# Side-chain swaps in a nanobody modelled against VraC

The target is the staphylococcal protein VraC, represented by a sequence that may cover only one domain. The binder is a nanobody of 116 residues. All structures and effects on binding described here are estimates from structure prediction, presumably reasonable but never measured.

Target sequence: MQHYLLDSNQRLNVSFSKDSVAAYYQCFNQPYRKEVPPLMCASLWPKFDLFKKYANSELILTKSAINQTQKIEVDTIYVGHLEDIECRQTRNITRYTMALTLTKNDQHVITVTQTFIKAMK

Starting nanobody: EVQLVESGGGQVETGGSLRLSCQASGSTSGILFMAWFRQRPGKEREFVATIASSNGSTTYGSSVKGRFTISRDNAKSTVYLQMNSLKPEDTAVYYCYAFLIFGESWGQGTQVTVSS

Computed backbone of the complex, before any changes:
């Protein structure tokens, strides 16, 4: 059966509010900085249609990779693009790899690539 | 996605106690930590307490340390904030927060009013 790919060309304007960034730093007992921690990009994934096929699944993160070329600033609009990279089945385990890329003015800012499996219900 | 519902807010006299609850529903296995924040009148939102999902480790804001205790009941997917020795400066809207592998969630807030 052909794997269904939802809108992999979807581009969204995204931003990180000062309040959310401050909450993150406070939860890790760190002083506030205007630079957005790269792991906060995980908060954007549910906004994309491509990720919604996992909305009712429990997800288990197995690997993360970050490629950042510019800092992410609070209250700044970026263009986000989530895409499927790989879906690999080994025995009865299916691993999904997806990447979220943020750009500003058509310049790369960060790519977060995450590999996960989903728990069957 | 995870939805958070707070309860337990209300009015209490100085020196009193109150217990807030935050029940999480939805895909709760992805929660990395849960926290309480508050927003006092005319102030920015501030950190109160956090509890990590993996090991239950807790951290407290300096103004509440020793008076407030964060705890959880995993069977009910619920986090609590026990607030003792309340002072008028604890008057605020208290927010529950969850940070997930994919996403984050804020509760709607519950008002706590501590009268003199």
């Amino acid at each position: 059966m052909q794997h269904y790919l939802l809108d992999s060309n979807q581009r969204l304007n995204v931003s990180f509010s000062k309040d959310s960034v401050a909450a993150y730093y406070q939860c890790f007992n760190q002083p506030y900085r205007k630079e957005v921690p790269p792991l906060m990009c995980a908060s954007l994934w549910p906004k994309f249609d491509l990720f919604k096929k996992y909305a009712n699944s429990e997800l288990i993160l197995t690997k993360s990779a970050i490629n950042q070329t510019q800092k992410i600033e609070v209250d700044t609009i970026y263009v986000g693009h989530l895409e499927d990279i790989e879906c690999r089945q080994t025995r009865n385990i299916t691993r999904y790899t997806m990447a979220l890329t943020l750009t500003k003015n058509d310049q790369h800012v960060i790519t977060v690539t995450q590999t996960f499996i989903k728990a069957m219900k | 996605e995870v939805q958070l519902v707070e309860s337990g807010g209300g009015q209490v006299e100085t020196g009193g106690s109150l217990r807030l609850s935050c029940q999480a529903s939805g895909s709760t296995s992805g929660i990395l930590f849960m926290a309480w924040f508050r927003q006092r009148p005319g102030k920015e939102r501030e950190f109160v307490a956090t509890i990590a999902s993996s090991n239950g480790s807790t951290t407290y804001g300096s103004s509440v340390k020793g008076r407030f205790t964060i705890s959880r009941d995993n069977a009910k997917s619920t986090v609590y904030l026990q607030m003792n020795s309340l002072k008028p400066e604890d008057t605020a809207v208290y927010y529950c927060y969850a940070f997930l592998i994919f996403g984050e969630s804020w509760g709607q807030g519950t008002q706590v009013t501590v009268s003199s």

Numbering runs sequentially along each chain, without an antibody scheme. The site on VraC includes a helical face between Lys18 and Phe28, further helical residues such as Ala42, Trp45 and Phe51, and strand residues such as Glu58, Leu59 and Leu61. The nanobody meets it with two binding loops, CDR1 and CDR3, and part of its framework. Each mutant is built on the best design so far, called the baseline, and compared with it.

## p.Phe102Val/p.Glu104Gln

The double swap p.Phe102Val/p.Glu104Gln in CDR3 scores far below the starting design. Originally, binder Phe102 nestles among target Trp45, Phe51, Leu59, Gln114 and Phe116, while binder Glu104 hydrogen-bonds to target Ser20. The mutant cannot be placed reliably on VraC. Valine may underfill this largely hydrophobic pocket, and glutamine removes a charge, but their effects cannot be separated.

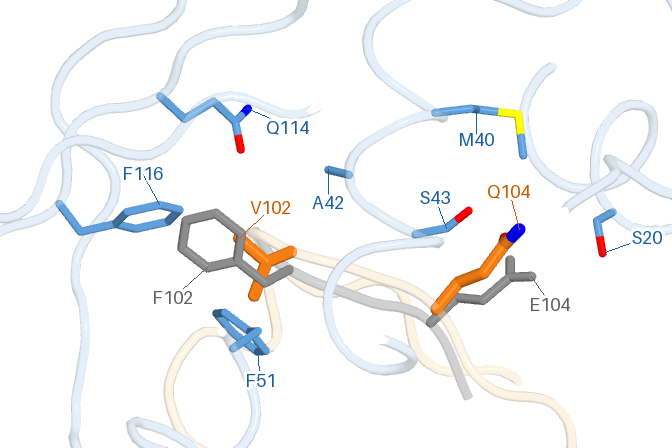
The p.Phe102Val/p.Glu104Gln swaps near target Ser20, Phe51 and Phe116, with old side chains in gray, new ones in orange and target residues in blue. The close-ups each come from a single predicted structure, whose polar contacts are dashed; the text counts only contacts that most of the models share.

## p.Tyr97Ile

With p.Tyr97Ile, at the base of CDR3, predicted binding is much weaker. Tyrosine only grazes target Cys27, yet isoleucine leaves the binding mode uncertain. So marginal a contact does not explain the loss; the ring may also support the surrounding binder side chains.

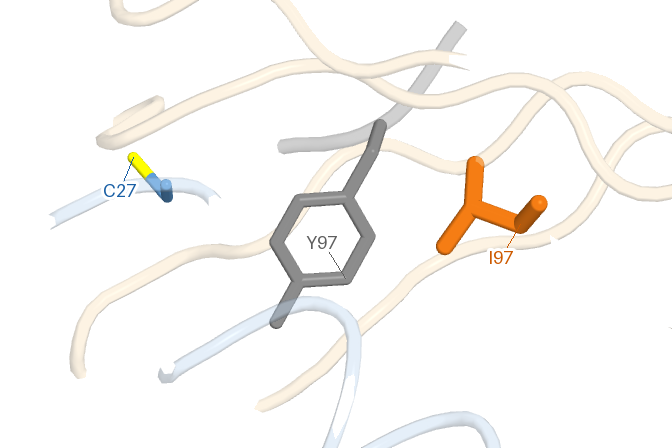
The p.Tyr97Ile swap beside target Cys27.

## p.Ile101Pro

The CDR3 swap p.Ile101Pro is predicted to destabilize the complex greatly. Isoleucine lies against target Leu61, whereas the proline mutant has no dependable placement. Proline restricts backbone rotation and lacks an amide hydrogen, so it may distort the loop beside binder Phe102.

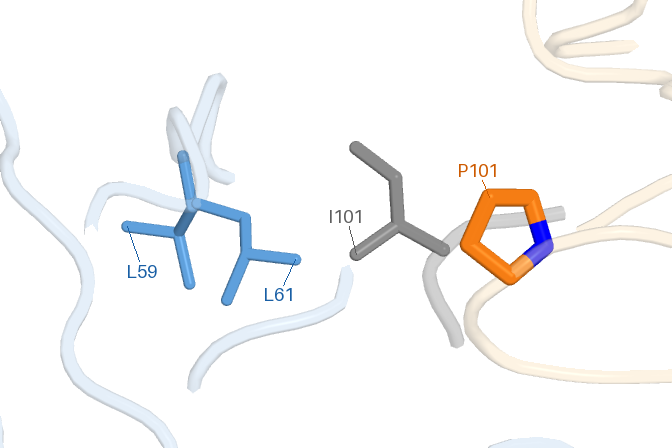
The p.Ile101Pro swap with target Leu59 and Leu61.

## p.Phe102Tyr

The p.Phe102Tyr mutant ranks worse than the baseline, and its position on the target is uncertain. Tyrosine retains the ring that meets target Trp45, Phe51 and Leu59 but adds a hydroxyl, which may find neither room nor a hydrogen-bond partner there.

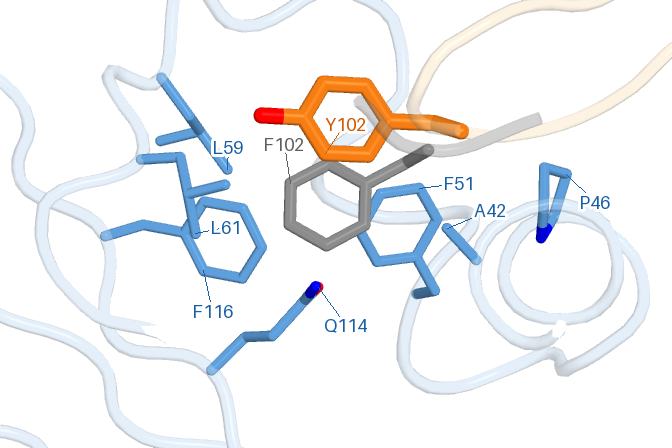
The p.Phe102Tyr swap among target Phe51, Leu59, Leu61 and Phe116.

## p.Gly103Asp

Introducing p.Gly103Asp into CDR3 makes predicted binding far weaker. The glycine forms a main-chain hydrogen bond with the backbone of target Ala42; with aspartate, no convincing arrangement emerges. Such a close approach plausibly leaves little space for a side chain, particularly a charged one.

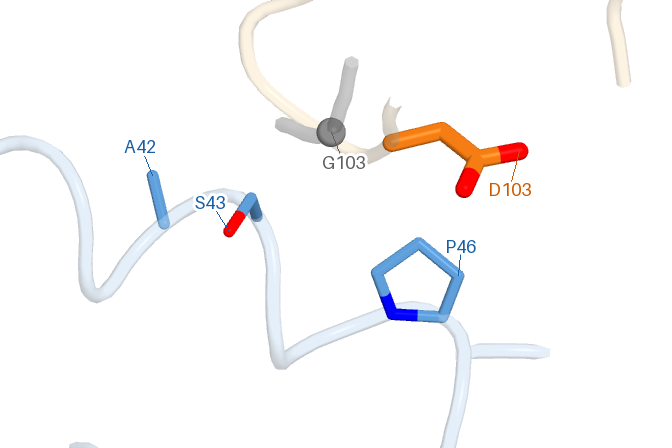
The p.Gly103Asp swap near target Ala42, Ser43 and Pro46.

## p.Phe99Leu

The p.Phe99Leu mutant, also in CDR3, scores far above the baseline and replaces it. Phenylalanine contacts target Tyr24 and Met40, while leucine keeps Tyr24 and exchanges Met40 for Cys27 and Phe28. Nearby, binder Phe102 gains target Ala42 and loses Gln114, and binder Gly103 gives up its hydrogen bond to target Ala42. The smaller, branched side chain probably fits the helical face more closely and lets the loop resettle.

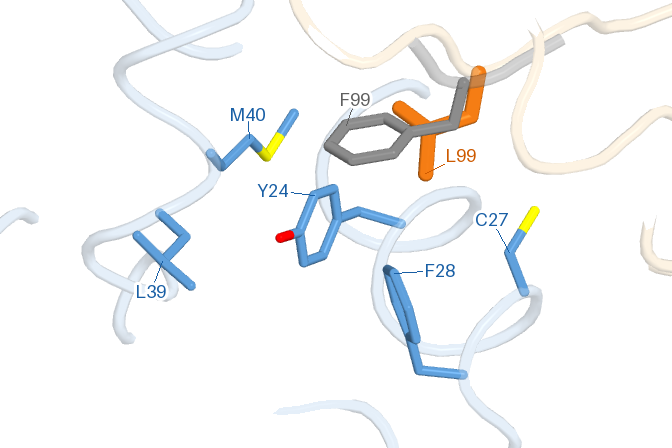
The p.Phe99Leu swap with target Tyr24, Cys27, Phe28 and Met40.

## p.Leu99Met

Against this new baseline, p.Leu99Met ranks worse. Methionine reaches the same target residues, Tyr24, Cys27 and Phe28, and binder Thr50 in CDR2 even gains a contact with target Cys27. The contacts therefore do not account for the decline, although a more flexible side chain may cost more to hold in place.

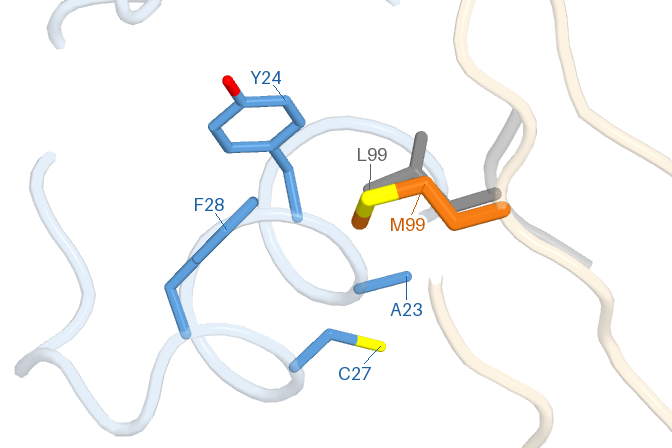
The p.Leu99Met swap with target Tyr24, Cys27 and Phe28.

## p.Phe102Glu

For p.Phe102Glu, the prediction is a strongly destabilized complex. In the baseline, the ring sits against target Ala42, Trp45, Phe51 and Leu59, but the mutant finds no reliable position. Glutamate would have to shed water to enter this nonpolar pocket, a likely penalty on top of losing the ring.

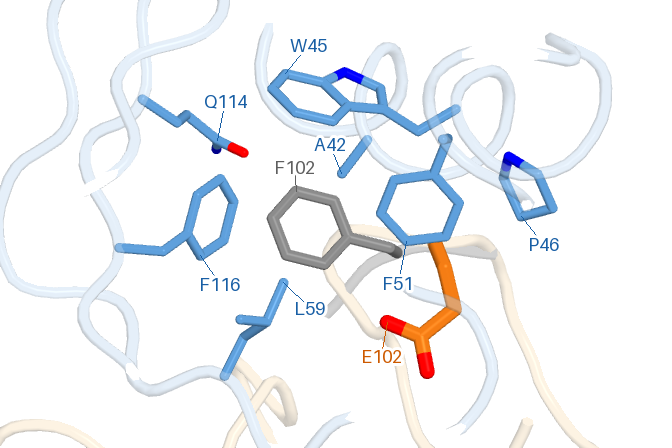
The p.Phe102Glu swap among target Ala42, Trp45, Phe51 and Leu59.

## p.Ser29Arg

In CDR1, p.Ser29Arg scores below the baseline. Arginine keeps serine's contact with target Glu58 and adds a salt bridge to it. Elsewhere, binder Glu104 comes to rest against target Ser20, but binder Phe102 loses target Leu59. An ion pair exposed to water often contributes little, and this one may not repay the disturbance in the pocket.

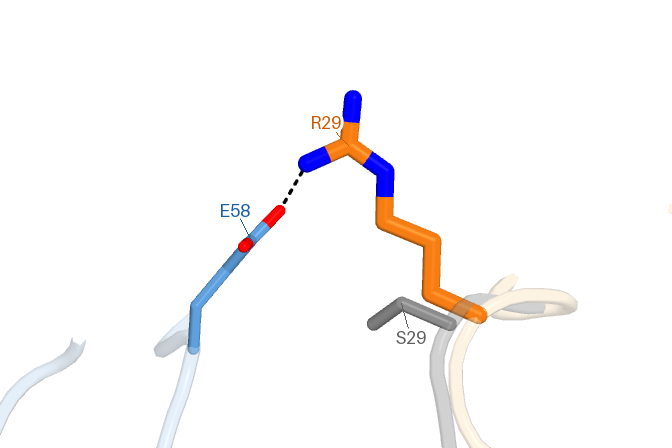
The p.Ser29Arg swap beside target Glu58.

## p.Phe102Ser

Predicted binding is much weaker with p.Phe102Ser. The ring's contacts with target Ala42, Trp45, Phe51 and Leu59 give way to an unresolved binding mode. Small and polar, serine presumably leaves the pocket mostly empty.

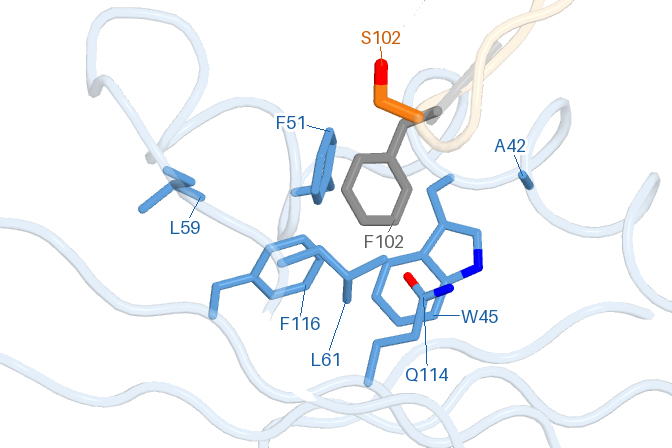
The p.Phe102Ser swap with target Trp45, Phe51, Leu59 and Phe116.

## p.Phe102Ala

The p.Phe102Ala mutant ranks far worse than the baseline, again without a trustworthy placement. Alanine adds neither charge nor polarity, which suggests that losing the ring's bulk against target Trp45, Phe51 and Leu59 is damaging in itself. Consistent with this, tyrosine, which keeps the ring, suffers the mildest setback at this position.

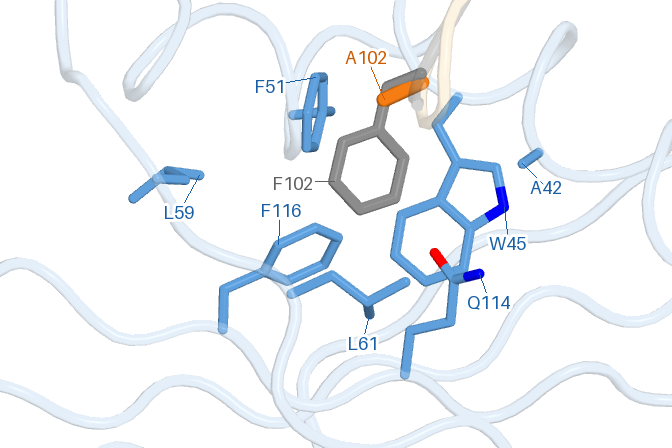
The p.Phe102Ala swap with target Ala42, Trp45, Phe51 and Leu59.

## p.Gly103Met

With p.Gly103Met, the design scores far below the baseline. Glycine now only brushes target Ala42, Ser43 and Pro46, and the methionine mutant cannot be positioned with confidence. Since neutral methionine and charged aspartate fare similarly, the likely constraint is space, or a backbone shape that favors glycine.

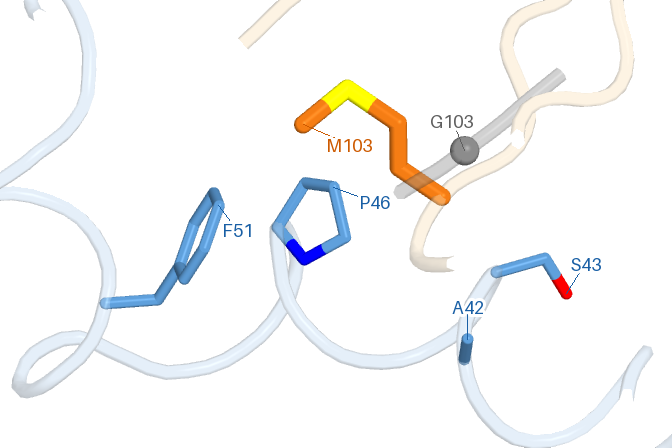
The p.Gly103Met swap near target Ala42, Ser43, Pro46 and Phe51.

## p.Thr28Asn

The CDR1 swap p.Thr28Asn is predicted to stabilize the complex and is carried forward. Threonine has no lasting contact with VraC. Asparagine hydrogen-bonds to the backbone of target Tyr54 and lies against Ala55, while its own main chain bonds to that of target Leu59. In CDR3, Gly103 regains its bond to target Ala42, Glu104 meets target Ser43, and Leu99 loses target Cys27. Asparagine's amide suits exposed backbone groups and probably helps anchor CDR1 by the strand.

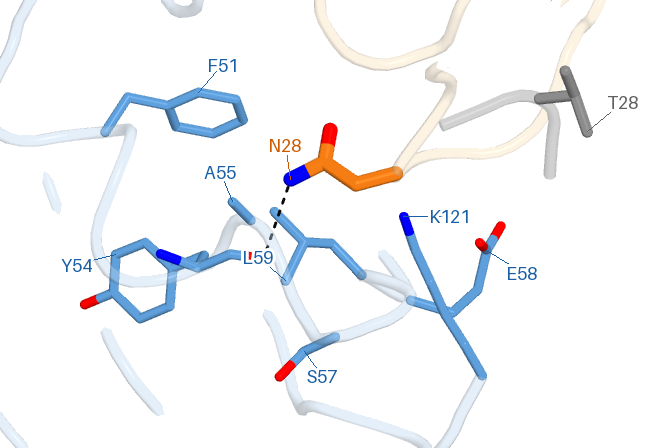
The p.Thr28Asn swap with target Tyr54, Ala55 and Leu59, the old binder superimposed on the new pose.

## p.Ser27Tyr/p.Tyr97Trp

Together, p.Ser27Tyr/p.Tyr97Trp give stronger predicted binding, and this mutant becomes the baseline. In CDR1, residue 27 bonds through its backbone to target Lys121 both before and after the swap. Binder Tyr97 by now contacts target Ala23 and Cys27, and tryptophan extends this patch to Tyr24.

Binder Asn28 also gains a hydrogen bond to the backbone of target Ser57 and packing with Leu59. Binder Thr50 meets target Cys27, while binder Gly103 again loses its bond to target Ala42. A broader ring covering the helix would fit the earlier loss with isoleucine at 97, but neither swap is tested alone, so neither can be credited.

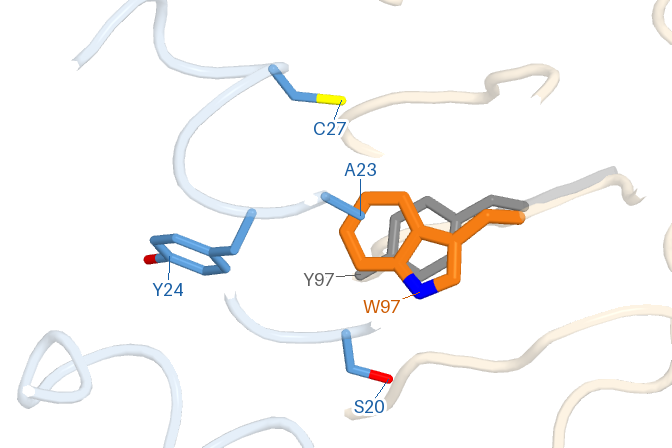
The p.Tyr97Trp swap with target Ala23, Tyr24 and Cys27.

## p.Glu104Thr

The p.Glu104Thr mutant ranks worse than the baseline. Threonine preserves the contact with target Ser43 but not the hydrogen bond to Ser20, probably because it is too short. Binder Gly103 recovers its bond to target Ala42, yet binder Phe102 loses contact with that residue and binder Thr50 parts from target Cys27.

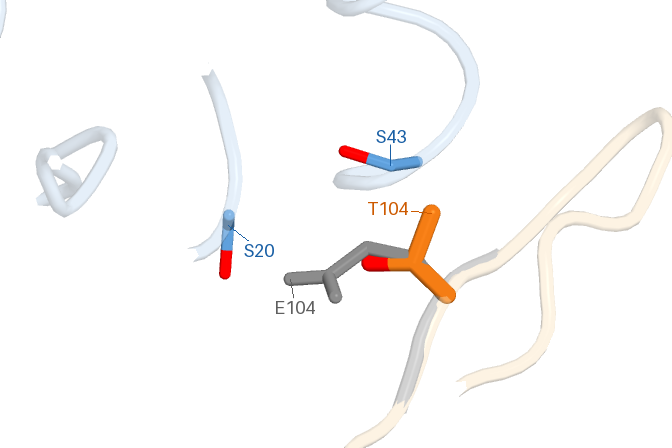
The p.Glu104Thr swap with target Ser20 and Ser43.

## p.Ile101Thr

Predicted binding is essentially unchanged by p.Ile101Thr, and the baseline keeps isoleucine. Both residues rest against target Leu61, and both branch at the beta carbon. This tolerance suggests that proline's earlier cost arises mainly from backbone geometry.

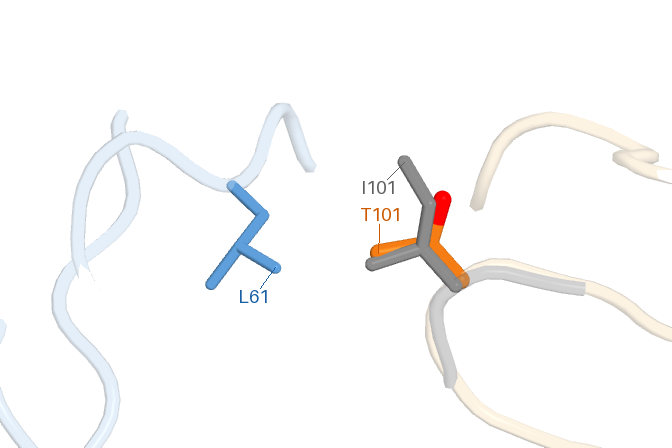
The p.Ile101Thr swap beside target Leu61.

## The resulting design

The best design carries p.Ser27Tyr/p.Thr28Asn/p.Tyr97Trp/p.Phe99Leu. It scores far above the starting nanobody, and its interface is predicted with confidence.

Final nanobody: EVQLVESGGGQVETGGSLRLSCQASGYNSGILFMAWFRQRPGKEREFVATIASSNGSTTYGSSVKGRFTISRDNAKSTVYLQMNSLKPEDTAVYYCWALLIFGESWGQGTQVTVSS

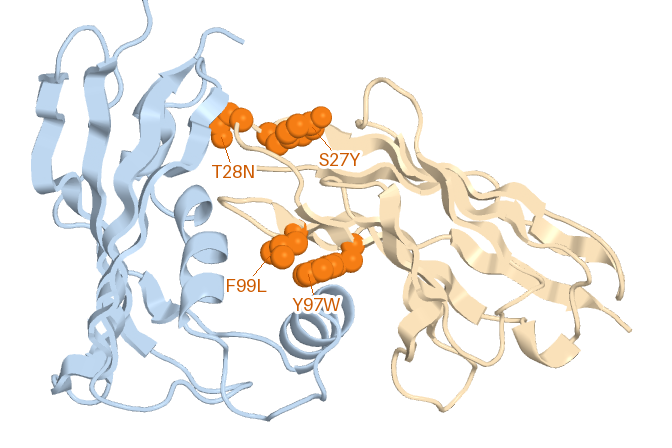
The whole final complex, with VraC in pale blue, the nanobody in pale orange and side chains that differ from the start as orange spheres.

## What the predictions favor against VraC

The predictions favor a hydrophobic center supplied by CDR3. Binder position 102 calls for phenylalanine in the pocket formed by target Ala42, Trp45, Phe51 and Leu59. Against target Tyr24 and Phe28, leucine at 99 is preferred to phenylalanine or methionine. Position 97 appears to need an aromatic ring over target Ala23, Tyr24 and Cys27, although tryptophan's advantage is seen only alongside binder Tyr27.

Around this center, the favored polar residues are asparagine at 28, bonding to target backbone at Tyr54, Ser57 and Leu59, and glutamate at 104, reaching target Ser20. Position 103 is best left as glycine, while 101 accepts isoleucine or threonine. The framework adds salt bridges from Glu44 and Arg45 to target Lys18 and Asp19, respectively, and packing from Phe37, Phe47 and Trp106, though no swap tests these positions.

The predictions argue against small, polar or charged replacements at 102, a side chain at 103, proline at 101, isoleucine at 97 and threonine at 104. Arginine at 29 is also disfavored despite its salt bridge, so an added interaction is best judged together with what shifts elsewhere in the interface.